Q: The target is a DUF4351 domain-containing protein from a Poribacteria bacterium: MQESPFFQHYIQEAKAEAKEQGLKEGIEQGIEQGERRGMIESIITLLGVQFKTDAVHALKPALESIDDMQDLKQVLLTVPQSDSLEAFMQSLNR

The starting binder is a nanobody, numbered sequentially: QVQLVESGGGLVQPGRSLRLSCAASGYTVELYLIAWYRQAPGKQRELVASIWFKGYTAYADSVKGRFTISRDNGKNTVYLQMNSLKPEDTAVYYCNVNLSDYWGQGTQVTVSS

Structure prediction before any mutation:
């Protein structure tokens, strides 16, 4: 049995709506990911300058695991308050 | 003084599973960055998985979907569950706290027919 023209139109309309919503959500996620990426790079840069060490590159995967922007902002704000890389790592216990 | 003891390694056939343990004494593992690294002969030590504050986890691409890092704060222990093991996973596995220079003896994992 052939599908009715109304059913085919409904399917096409539903597909078009899902595609538009997916694109909109993709753009919003892309902007947020760009902000996270920039903040992570800022953290790495500041740690490298402040503590003069290449060990900071090992933190990149761990920093990228942080989904919450407020947690990531708190990490960034902790950098200037830390006297060493070890102290920085331990200060996040609060 | 922090002590980390790795255990749970062994010889297994491809496709099987192992669970590694990293037991800590002298501190609480809950908020520290605890990471598993591995080193195969002739290769550099590489990050495998890490767990950080609030339970944030990261994985190397080569182990995603197969390995799971977890933490039991009551036992002060971090685990690495390794499923679907491949010969390429053969290495000595180490756990490390807060990117320290301290490394234990590790635990050998060998995946071979």
């Amino acid at each position: 049995m052939q599908e009715s023209p109304f059913f085919q139109h409904y399917i096409q309309e539903a597909k078009a709506e899902a595609k538009e919503q997916g694109l909109k959500e993709g753009i919003e996620q892309g902007i947020e990911q760009g902000e996270r990426r920039g903040m992570i790079e800022s953290i790495i840069t500041l740690l490298g300058v402040q503590f003069k060490t290449d060990a900071v590159h090992a933190l990149k995967p761990a920093l990228e695991s942080i989904d919450d922007m407020q947690d990531l902002k708190q990490v960034l704000l902790t950098v200037p308050q830390s006297d060493s890389l070890e102290a920085f790592m331990q200060s996040l216990n609060r | 003084q922090v002590q980390l003891v790795e255990s749970g390694g062994g010889l297994v056939q491809p496709g099987r599973s192992l669970r590694l343990s990293c037991a800590a004494s002298g501190y609480t593992v809950e908020l520290y960055l605890i990471a598993w690294y591995r080193q195969a002969p002739g290769k550099q030590r590489e990050l495998v998985a890490s767990i950080w504050f609030k339970g944030y986890t990261a994985y190397a691409d080569s182990v995603k979907g197969r390995f799971t890092i977890s933490r039991d704060n009551g036992k002060n222990t971090v685990y690495l569950q390794m499923n679907s093991l491949k010969p390429e996973d053969t290495a000595v596995y180490y756990c490390n706290v807060n990117l320290s220079d301290y490394w234990g003896q590790g635990t050998q994992v060998t995946v071979s027919s």

Where is the site?

A: It covers helical surface within the target's Ala55 to Val75 and Leu85 to Gln90, plus the loop from Ile66 to Asp68. All structures and effects here are unverified model predictions, not measurements.

Q: The binder's Phe53, in CDR2, rests on the target's Ile66, Asp71, Val75 and Leu92, and its Ala58 on Pro61. With Phe53 to Asp and Ala58 to Met, is it a stronger or weaker candidate?

A: Weaker, the model suggests, with no reliable pose. A carboxylate probably suits neither those greasy residues nor Asp71, though Met58 may contribute.

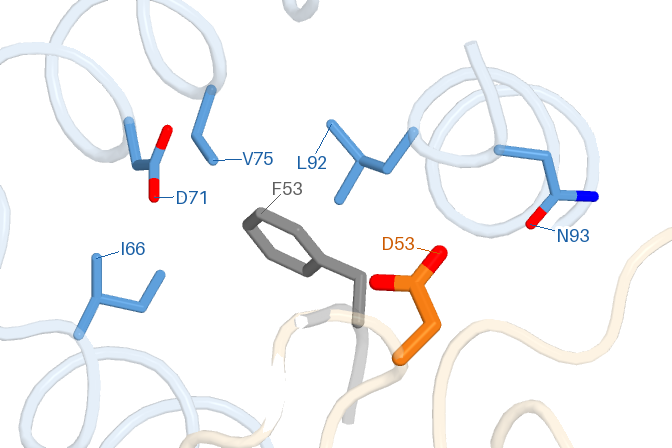
Phe53 to Asp near the target's Ile66, Asp71 and Val75, with the old side chain gray, the new orange and the target blue. Only one of the repeated predictions is pictured each time, with dashes for its possible hydrogen bonds; the discussion ignores those that don't recur across predictions.

Q: In CDR1, Leu31 touches the target's Asn93. How would you classify binding after Leu31 to Met?

A: Predicted to be about unchanged. Methionine, similarly sized, keeps that contact.

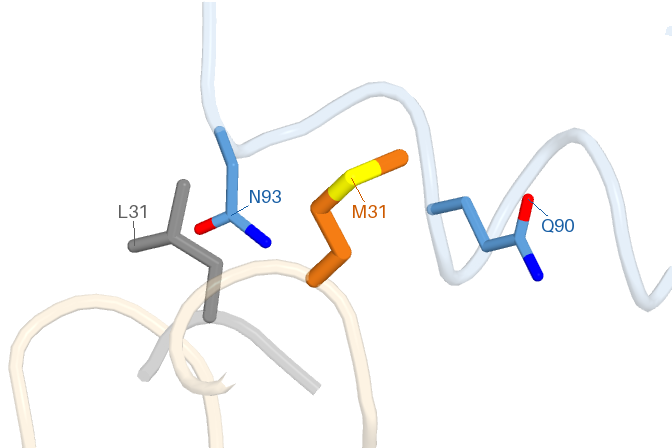
Leu31 to Met beside the target's Gln90 and Asn93.

Q: Trp52 lies against the target's Leu59, Ala62, Leu63, Ile66, Met89 and Leu92. Is binding lower or higher after Trp52 to Phe?

A: Essentially the same, as modelled. The smaller ring keeps Ala62, Ile66 and Leu92, apparently enough hydrophobic cover. The starting sequence remains the working design.

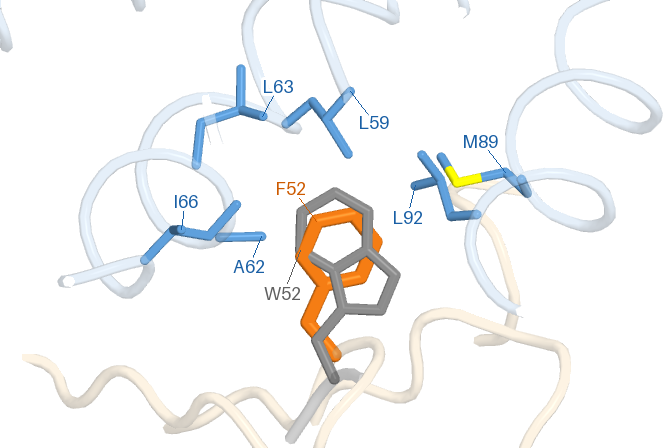
Trp52 to Phe among the target's Ala62, Ile66 and Leu92.

Q: Tyr32 grazes the target's Asn93, while Tyr56 lies on Ser65 and Ile66 and hydrogen-bonds to Asp71. Do Tyr32 to Arg, Phe53 to Ala and Tyr56 to Lys help, or are they a liability?

A: A large predicted liability, leaving no dependable pose. Removing three rings probably strips away too much packing.

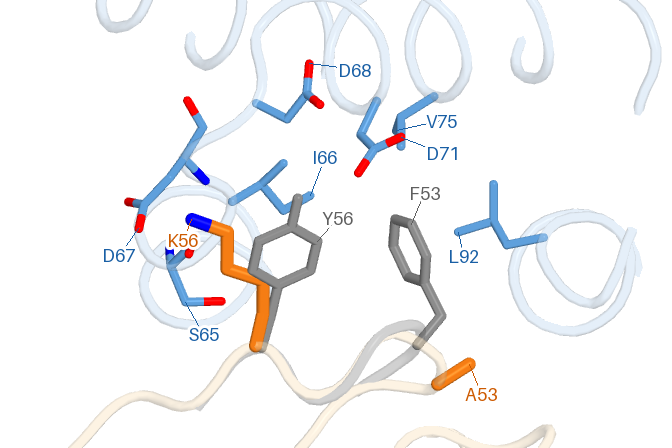
Tyr56 to Lys and Phe53 to Ala near the target's Ile66 and Asp71.

Q: Asn98, in CDR3, touches the target's Met89. What does Asn98 to Pro do to binding?

A: Positive, by prediction, so this mutant becomes the working design. Pro98 meets the target's Leu59, Tyr32 gains Glu86, and Trp52 trades Leu59 for Phe88. Proline may stiffen the loop while offering a nonpolar face.

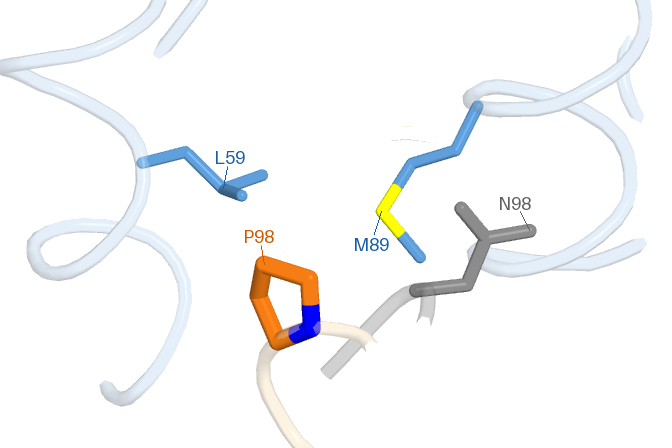
Asn98 to Pro with the target's Leu59 and Met89.

Q: Tyr56 still bonds to the target's Asp71. How does Tyr56 to Phe change affinity?

A: It probably lowers it sharply; the model finds no convincing pose. Only the hydroxyl is removed, so that hydrogen bond looks important.

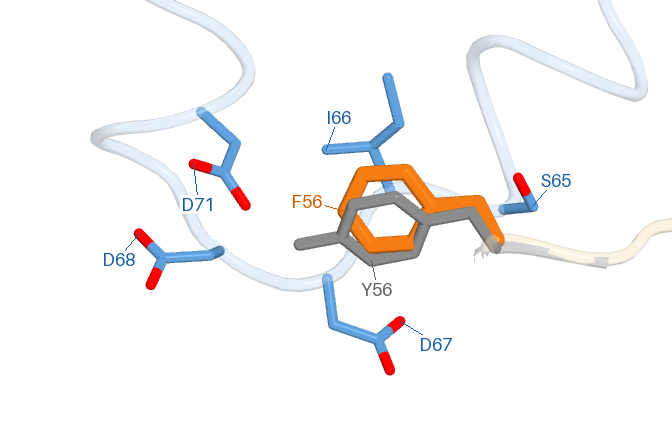
Tyr56 to Phe near the target's Ser65, Ile66 and Asp71.

Q: Tyr32 now touches the target's Glu86 and hydrogen-bonds to Gln90, Trp52 covers Ala62, Leu63, Ile66 and Phe88, and the binder's Ala58 skims Pro61 and Ser65. Stronger or weaker with Tyr32 to Ser, Trp52 to Tyr and Ala58 to Gln?

A: Predicted much weaker, without a trustworthy pose. Tyr52 may bury a hydroxyl among nonpolar residues, or Gln58 may crowd the interface.

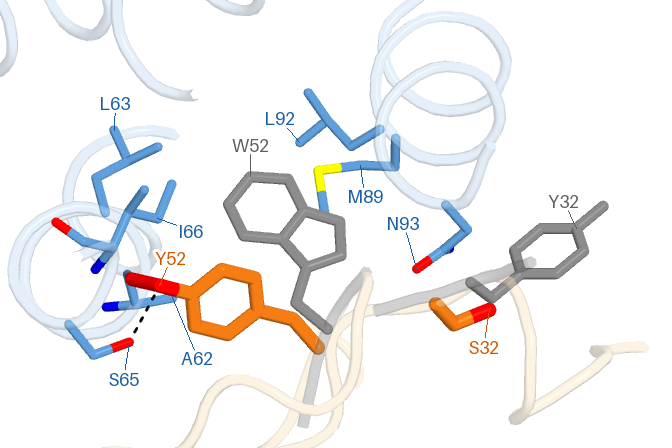
Trp52 to Tyr and Tyr32 to Ser near the target's Leu63, Ile66 and Met89.

Q: Lys54 forms a salt bridge with the target's Asp71, and Leu99 touches Ala55 and Leu85. How would you classify binding after Lys54 to Arg, Ala58 to Ser and Leu99 to Phe?

A: Decreased, in the prediction. Arg54 keeps the bridge, Ser58 makes only glancing contacts, and Phe99 adds the target's Val56, Leu59 and Met89. But Tyr32 loses Glu86 and Trp52 loses Phe88, so the larger ring may shift the binder.

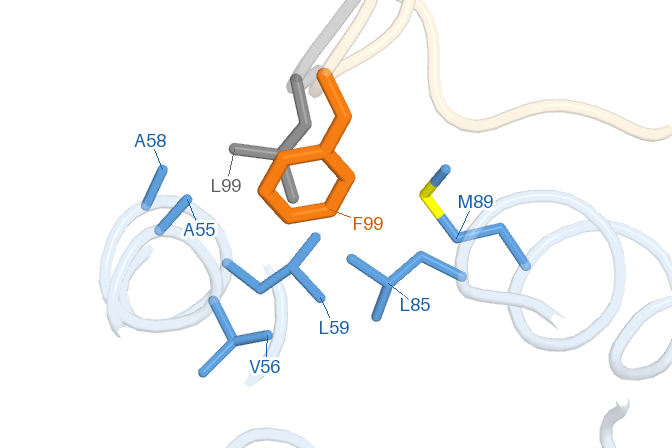
Leu99 to Phe among the target's Val56, Leu59 and Leu85.

Q: Ser50 brushes the target's Ala62, Phe53 covers Ile66 and Val75, and Lys54 pairs with Asp71. Is binding lower or higher after Ser50 to His, Phe53 to Met and Lys54 to His?

A: Predicted far lower, with the pose unresolved. Histidine, mostly uncharged, probably replaces the salt bridge poorly, though any of the three could be responsible.

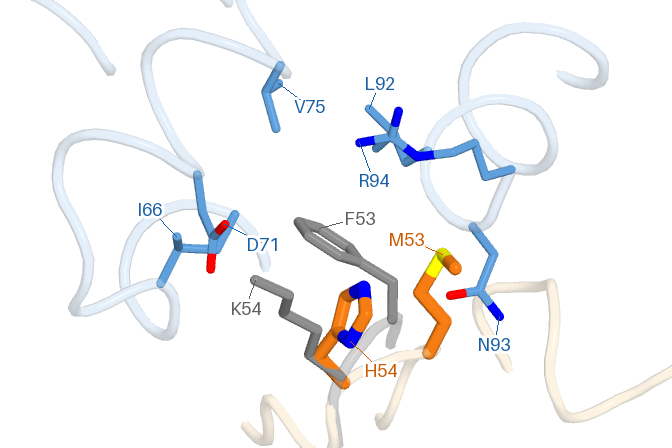
Phe53 to Met and Lys54 to His near the target's Asp71 and Val75.

Q: Tyr32 bonds to the target's Gln90, while Phe53 and Tyr56 share Ile66 and Asp71. Are Tyr32 to Lys, Phe53 to Ile and Tyr56 to Ile a help or a liability?

A: A serious predicted liability, with no settled pose. Isoleucine is hydrophobic, but offers neither a flat ring nor a hydroxyl for Asp71.

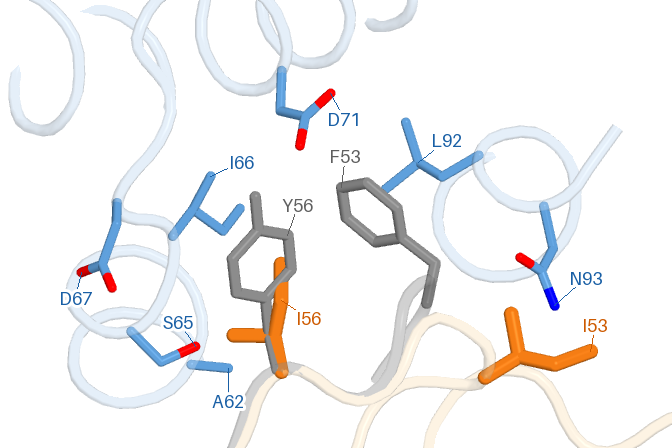
Tyr56 to Ile and Phe53 to Ile around the target's Ile66 and Asp71.

Q: With Ser50 near the target's Ala62 and Phe53 on Val75, what is the effect of Ser50 to Gly and Phe53 to Trp?

A: Strongly negative, the model says, and the placement is uncertain. Tryptophan may be too bulky, or glycine may loosen CDR2.

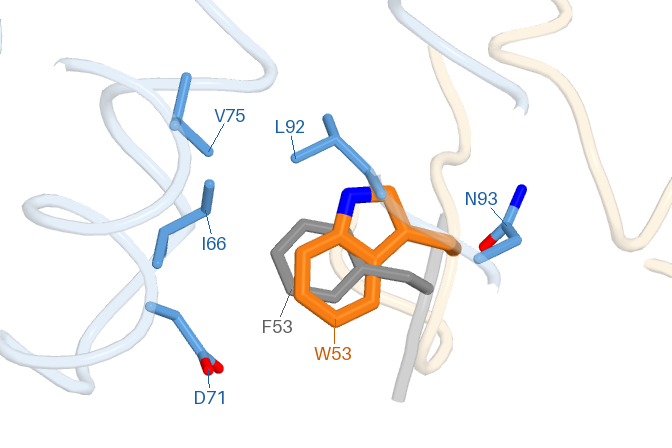
Phe53 to Trp near the target's Ile66, Val75 and Leu92.

Q: Leu33 sits on the target's Ala62 and Met89, Phe53 on Ile66, and Leu99 on Leu85. How do Leu33 to Tyr, Phe53 to Val and Leu99 to Ile change affinity?

A: They probably lower it greatly, and no credible pose emerges. Tyr33 may overfill its space while Val53 leaves a gap.

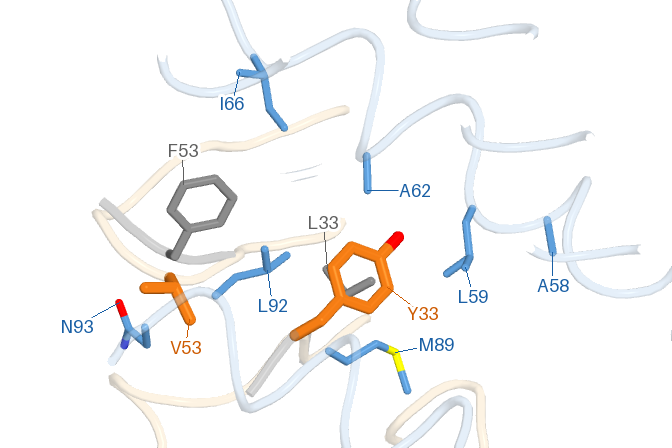
Phe53 to Val and Leu33 to Tyr near the target's Ala62, Ile66 and Met89.

Q: Tyr56 bonds to the target's Asp71, Pro98 touches Leu59, and Leu99 touches Ala55 and Leu85. Stronger or weaker with Tyr56 to Asn, Pro98 to Ile and Leu99 to Asn?

A: Much weaker, by prediction, with no firm pose. Asn56 is probably too short for Asp71, and Asn99 too polar for its surroundings.

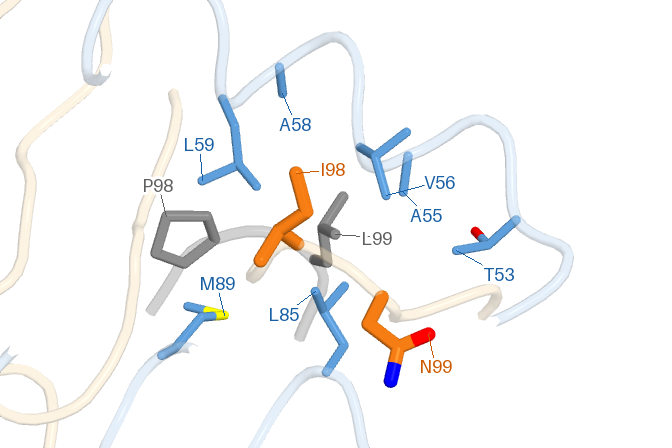
Leu99 to Asn and Pro98 to Ile near the target's Leu59 and Leu85.

Q: The binder's Leu33, Ala58 and Leu99 face the target's Met89, Pro61 and Leu85, respectively. How would you classify binding after Leu33 to Glu, Ala58 to Glu and Leu99 to Val?

A: Greatly decreased, as modelled, and the docking is unreliable. Burying two carboxylates against nonpolar surface is likely costly.

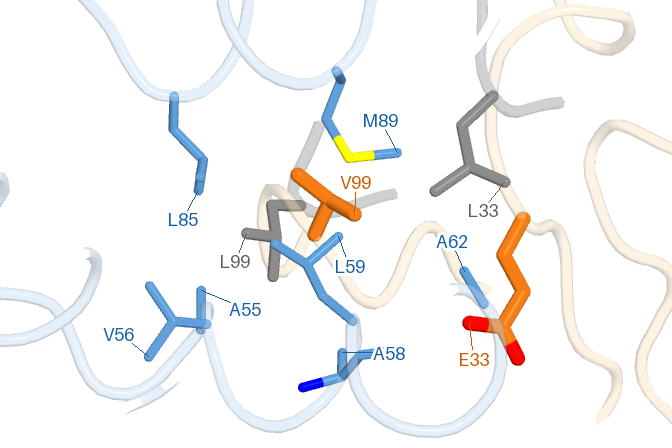
Leu99 to Val and Leu33 to Glu near the target's Leu59, Ala62 and Met89.

Q: Glu30 has no lasting contact, and Tyr32 meets the target's Glu86 and Gln90. Is binding lower or higher after Glu30 to Gln and Tyr32 to Ser?

A: Predicted higher, and both changes enter the working design. Gln30 stays free, Ser32 only grazes the target's Met89 and Gln90, and the binder's Tyr27 gains Gln90. Dropping a negative charge may suit this acidic site. Ser32 also appeared with Tyr52 and Gln58, which now look likelier causes of that loss.

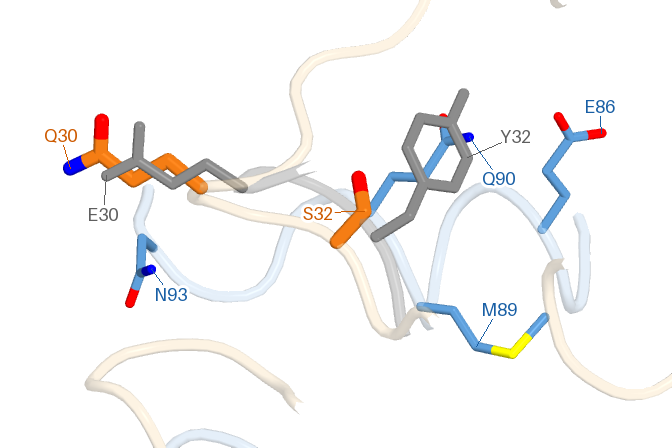
Tyr32 to Ser and Glu30 to Gln near the target's Glu86 and Gln90.

Q: Leu31 touches the target's Asn93, while Gly55 and Tyr102 have no steady partners. Do Leu31 to Lys, Gly55 to Asp and Tyr102 to His help or hinder?

A: They improve predicted binding, and all are carried forward. Lys31 skims the target's Met89 and Gln90, the other two stay unengaged, and Pro98 loses Leu59. The contacts don't explain the gain.

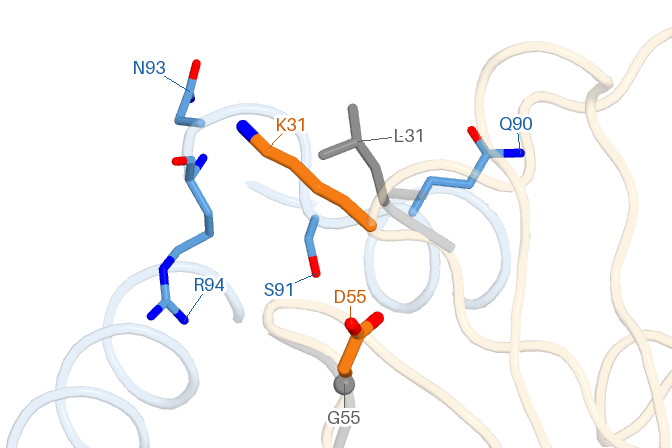
Leu31 to Lys and Gly55 to Asp with the target's Gln90 and Asn93.

Q: Leu33 touches the target's Ala62 and Met89, with a backbone hydrogen bond to the latter, and Leu99 now covers its Ala55, Ala58 and Leu59. What is the effect of Leu33 to Val and Leu99 to Ile?

A: Strongly negative, the model predicts. Ile99 reaches more of the target, including Val56 and Leu85, but Val33 loses Ala62 and the backbone bond, and Tyr56 loses Asp67. Branching close to the backbone may disturb the fit.

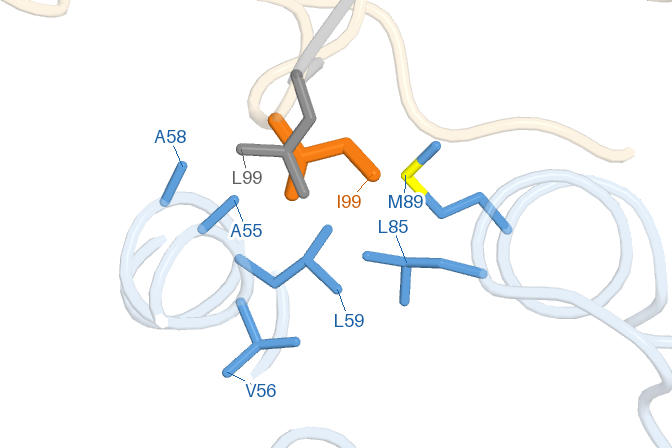
Leu99 to Ile among the target's Val56, Leu59 and Leu85.

Q: Lys31 lightly touches the target's Met89 and Gln90, and Tyr56 spans Ser65 to Asp67 and bonds to Asp71. How do Lys31 to Gln and Tyr56 to Leu change affinity?

A: They probably lower it steeply, leaving no clear pose. Like phenylalanine, leucine cannot make that bond, so it is the likelier cause.

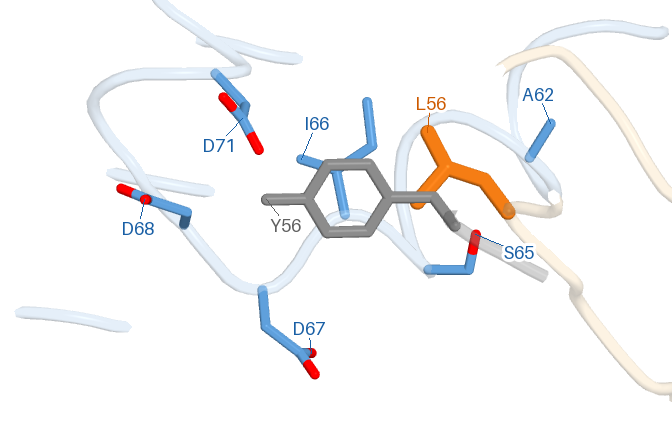
Tyr56 to Leu near the target's Asp67 and Asp71.

Q: The binder's Ala58 sits just within reach of the target's Pro61 and Ser65. Stronger or weaker with Ala58 to Leu?

A: Weaker, according to the model. Leu58 settles on the target's Pro61 and Tyr27 gains Glu86, but the framework's Leu47 loses Pro61. The added bulk probably displaces it.

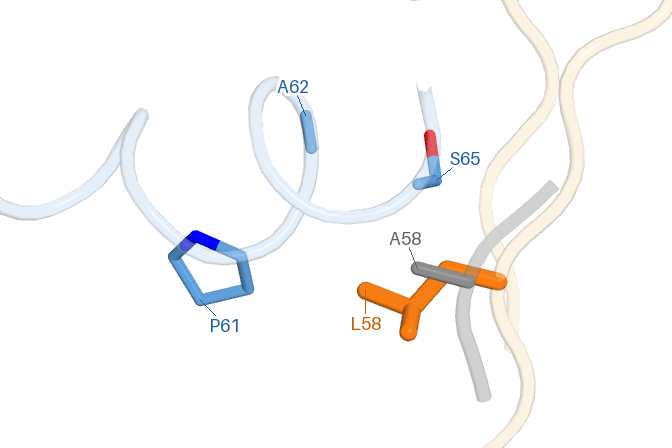
Ala58 to Leu beside the target's Pro61, Ala62 and Ser65.

Q: Which design is best overall?

A: The working design, with Gln30, Lys31, Ser32, Asp55, Pro98 and His102. It is predicted to bind far better than the start, with moderate confidence in its interface: QVQLVESGGGLVQPGRSLRLSCAASGYTVQKSLIAWYRQAPGKQRELVASIWFKDYTAYADSVKGRFTISRDNGKNTVYLQMNSLKPEDTAVYYCNVPLSDHWGQGTQVTVSS

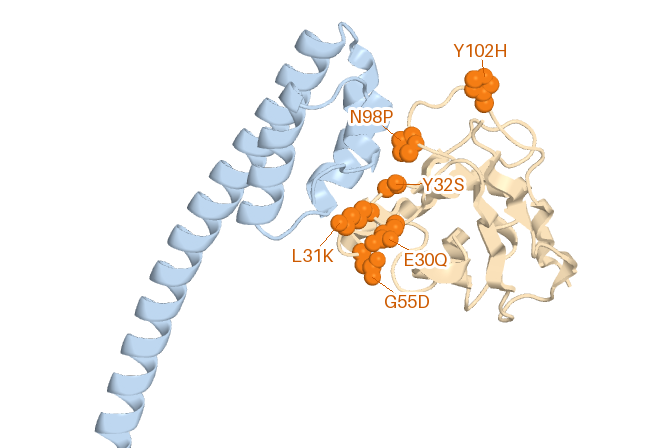
The final complex, target pale blue and binder pale orange, with changed side chains as orange spheres.

Q: What does this target want from a binder?

A: The predictions favor Tyr56, with its hydroxyl, and a positive residue at 54, both engaging the target's Asp71. They favor a nonpolar ring at 52, tryptophan or, at least in the starting design, phenylalanine, and Phe53 over the target's Ile66 and Val75. Leu33 and Pro98 suit the target's Met89, and Leu99 its Leu59. Positions 33, 53, 54 and 99 only ever change in combination, so their preferences are less certain.

The predictions disfavor bulk at the binder's position 58, acids against the hydrophobic patches, and loss of Tyr56's hydrogen bond. CDR1 positions 30 to 32 look more forgiving, and extra contacts alone do not promise a better design.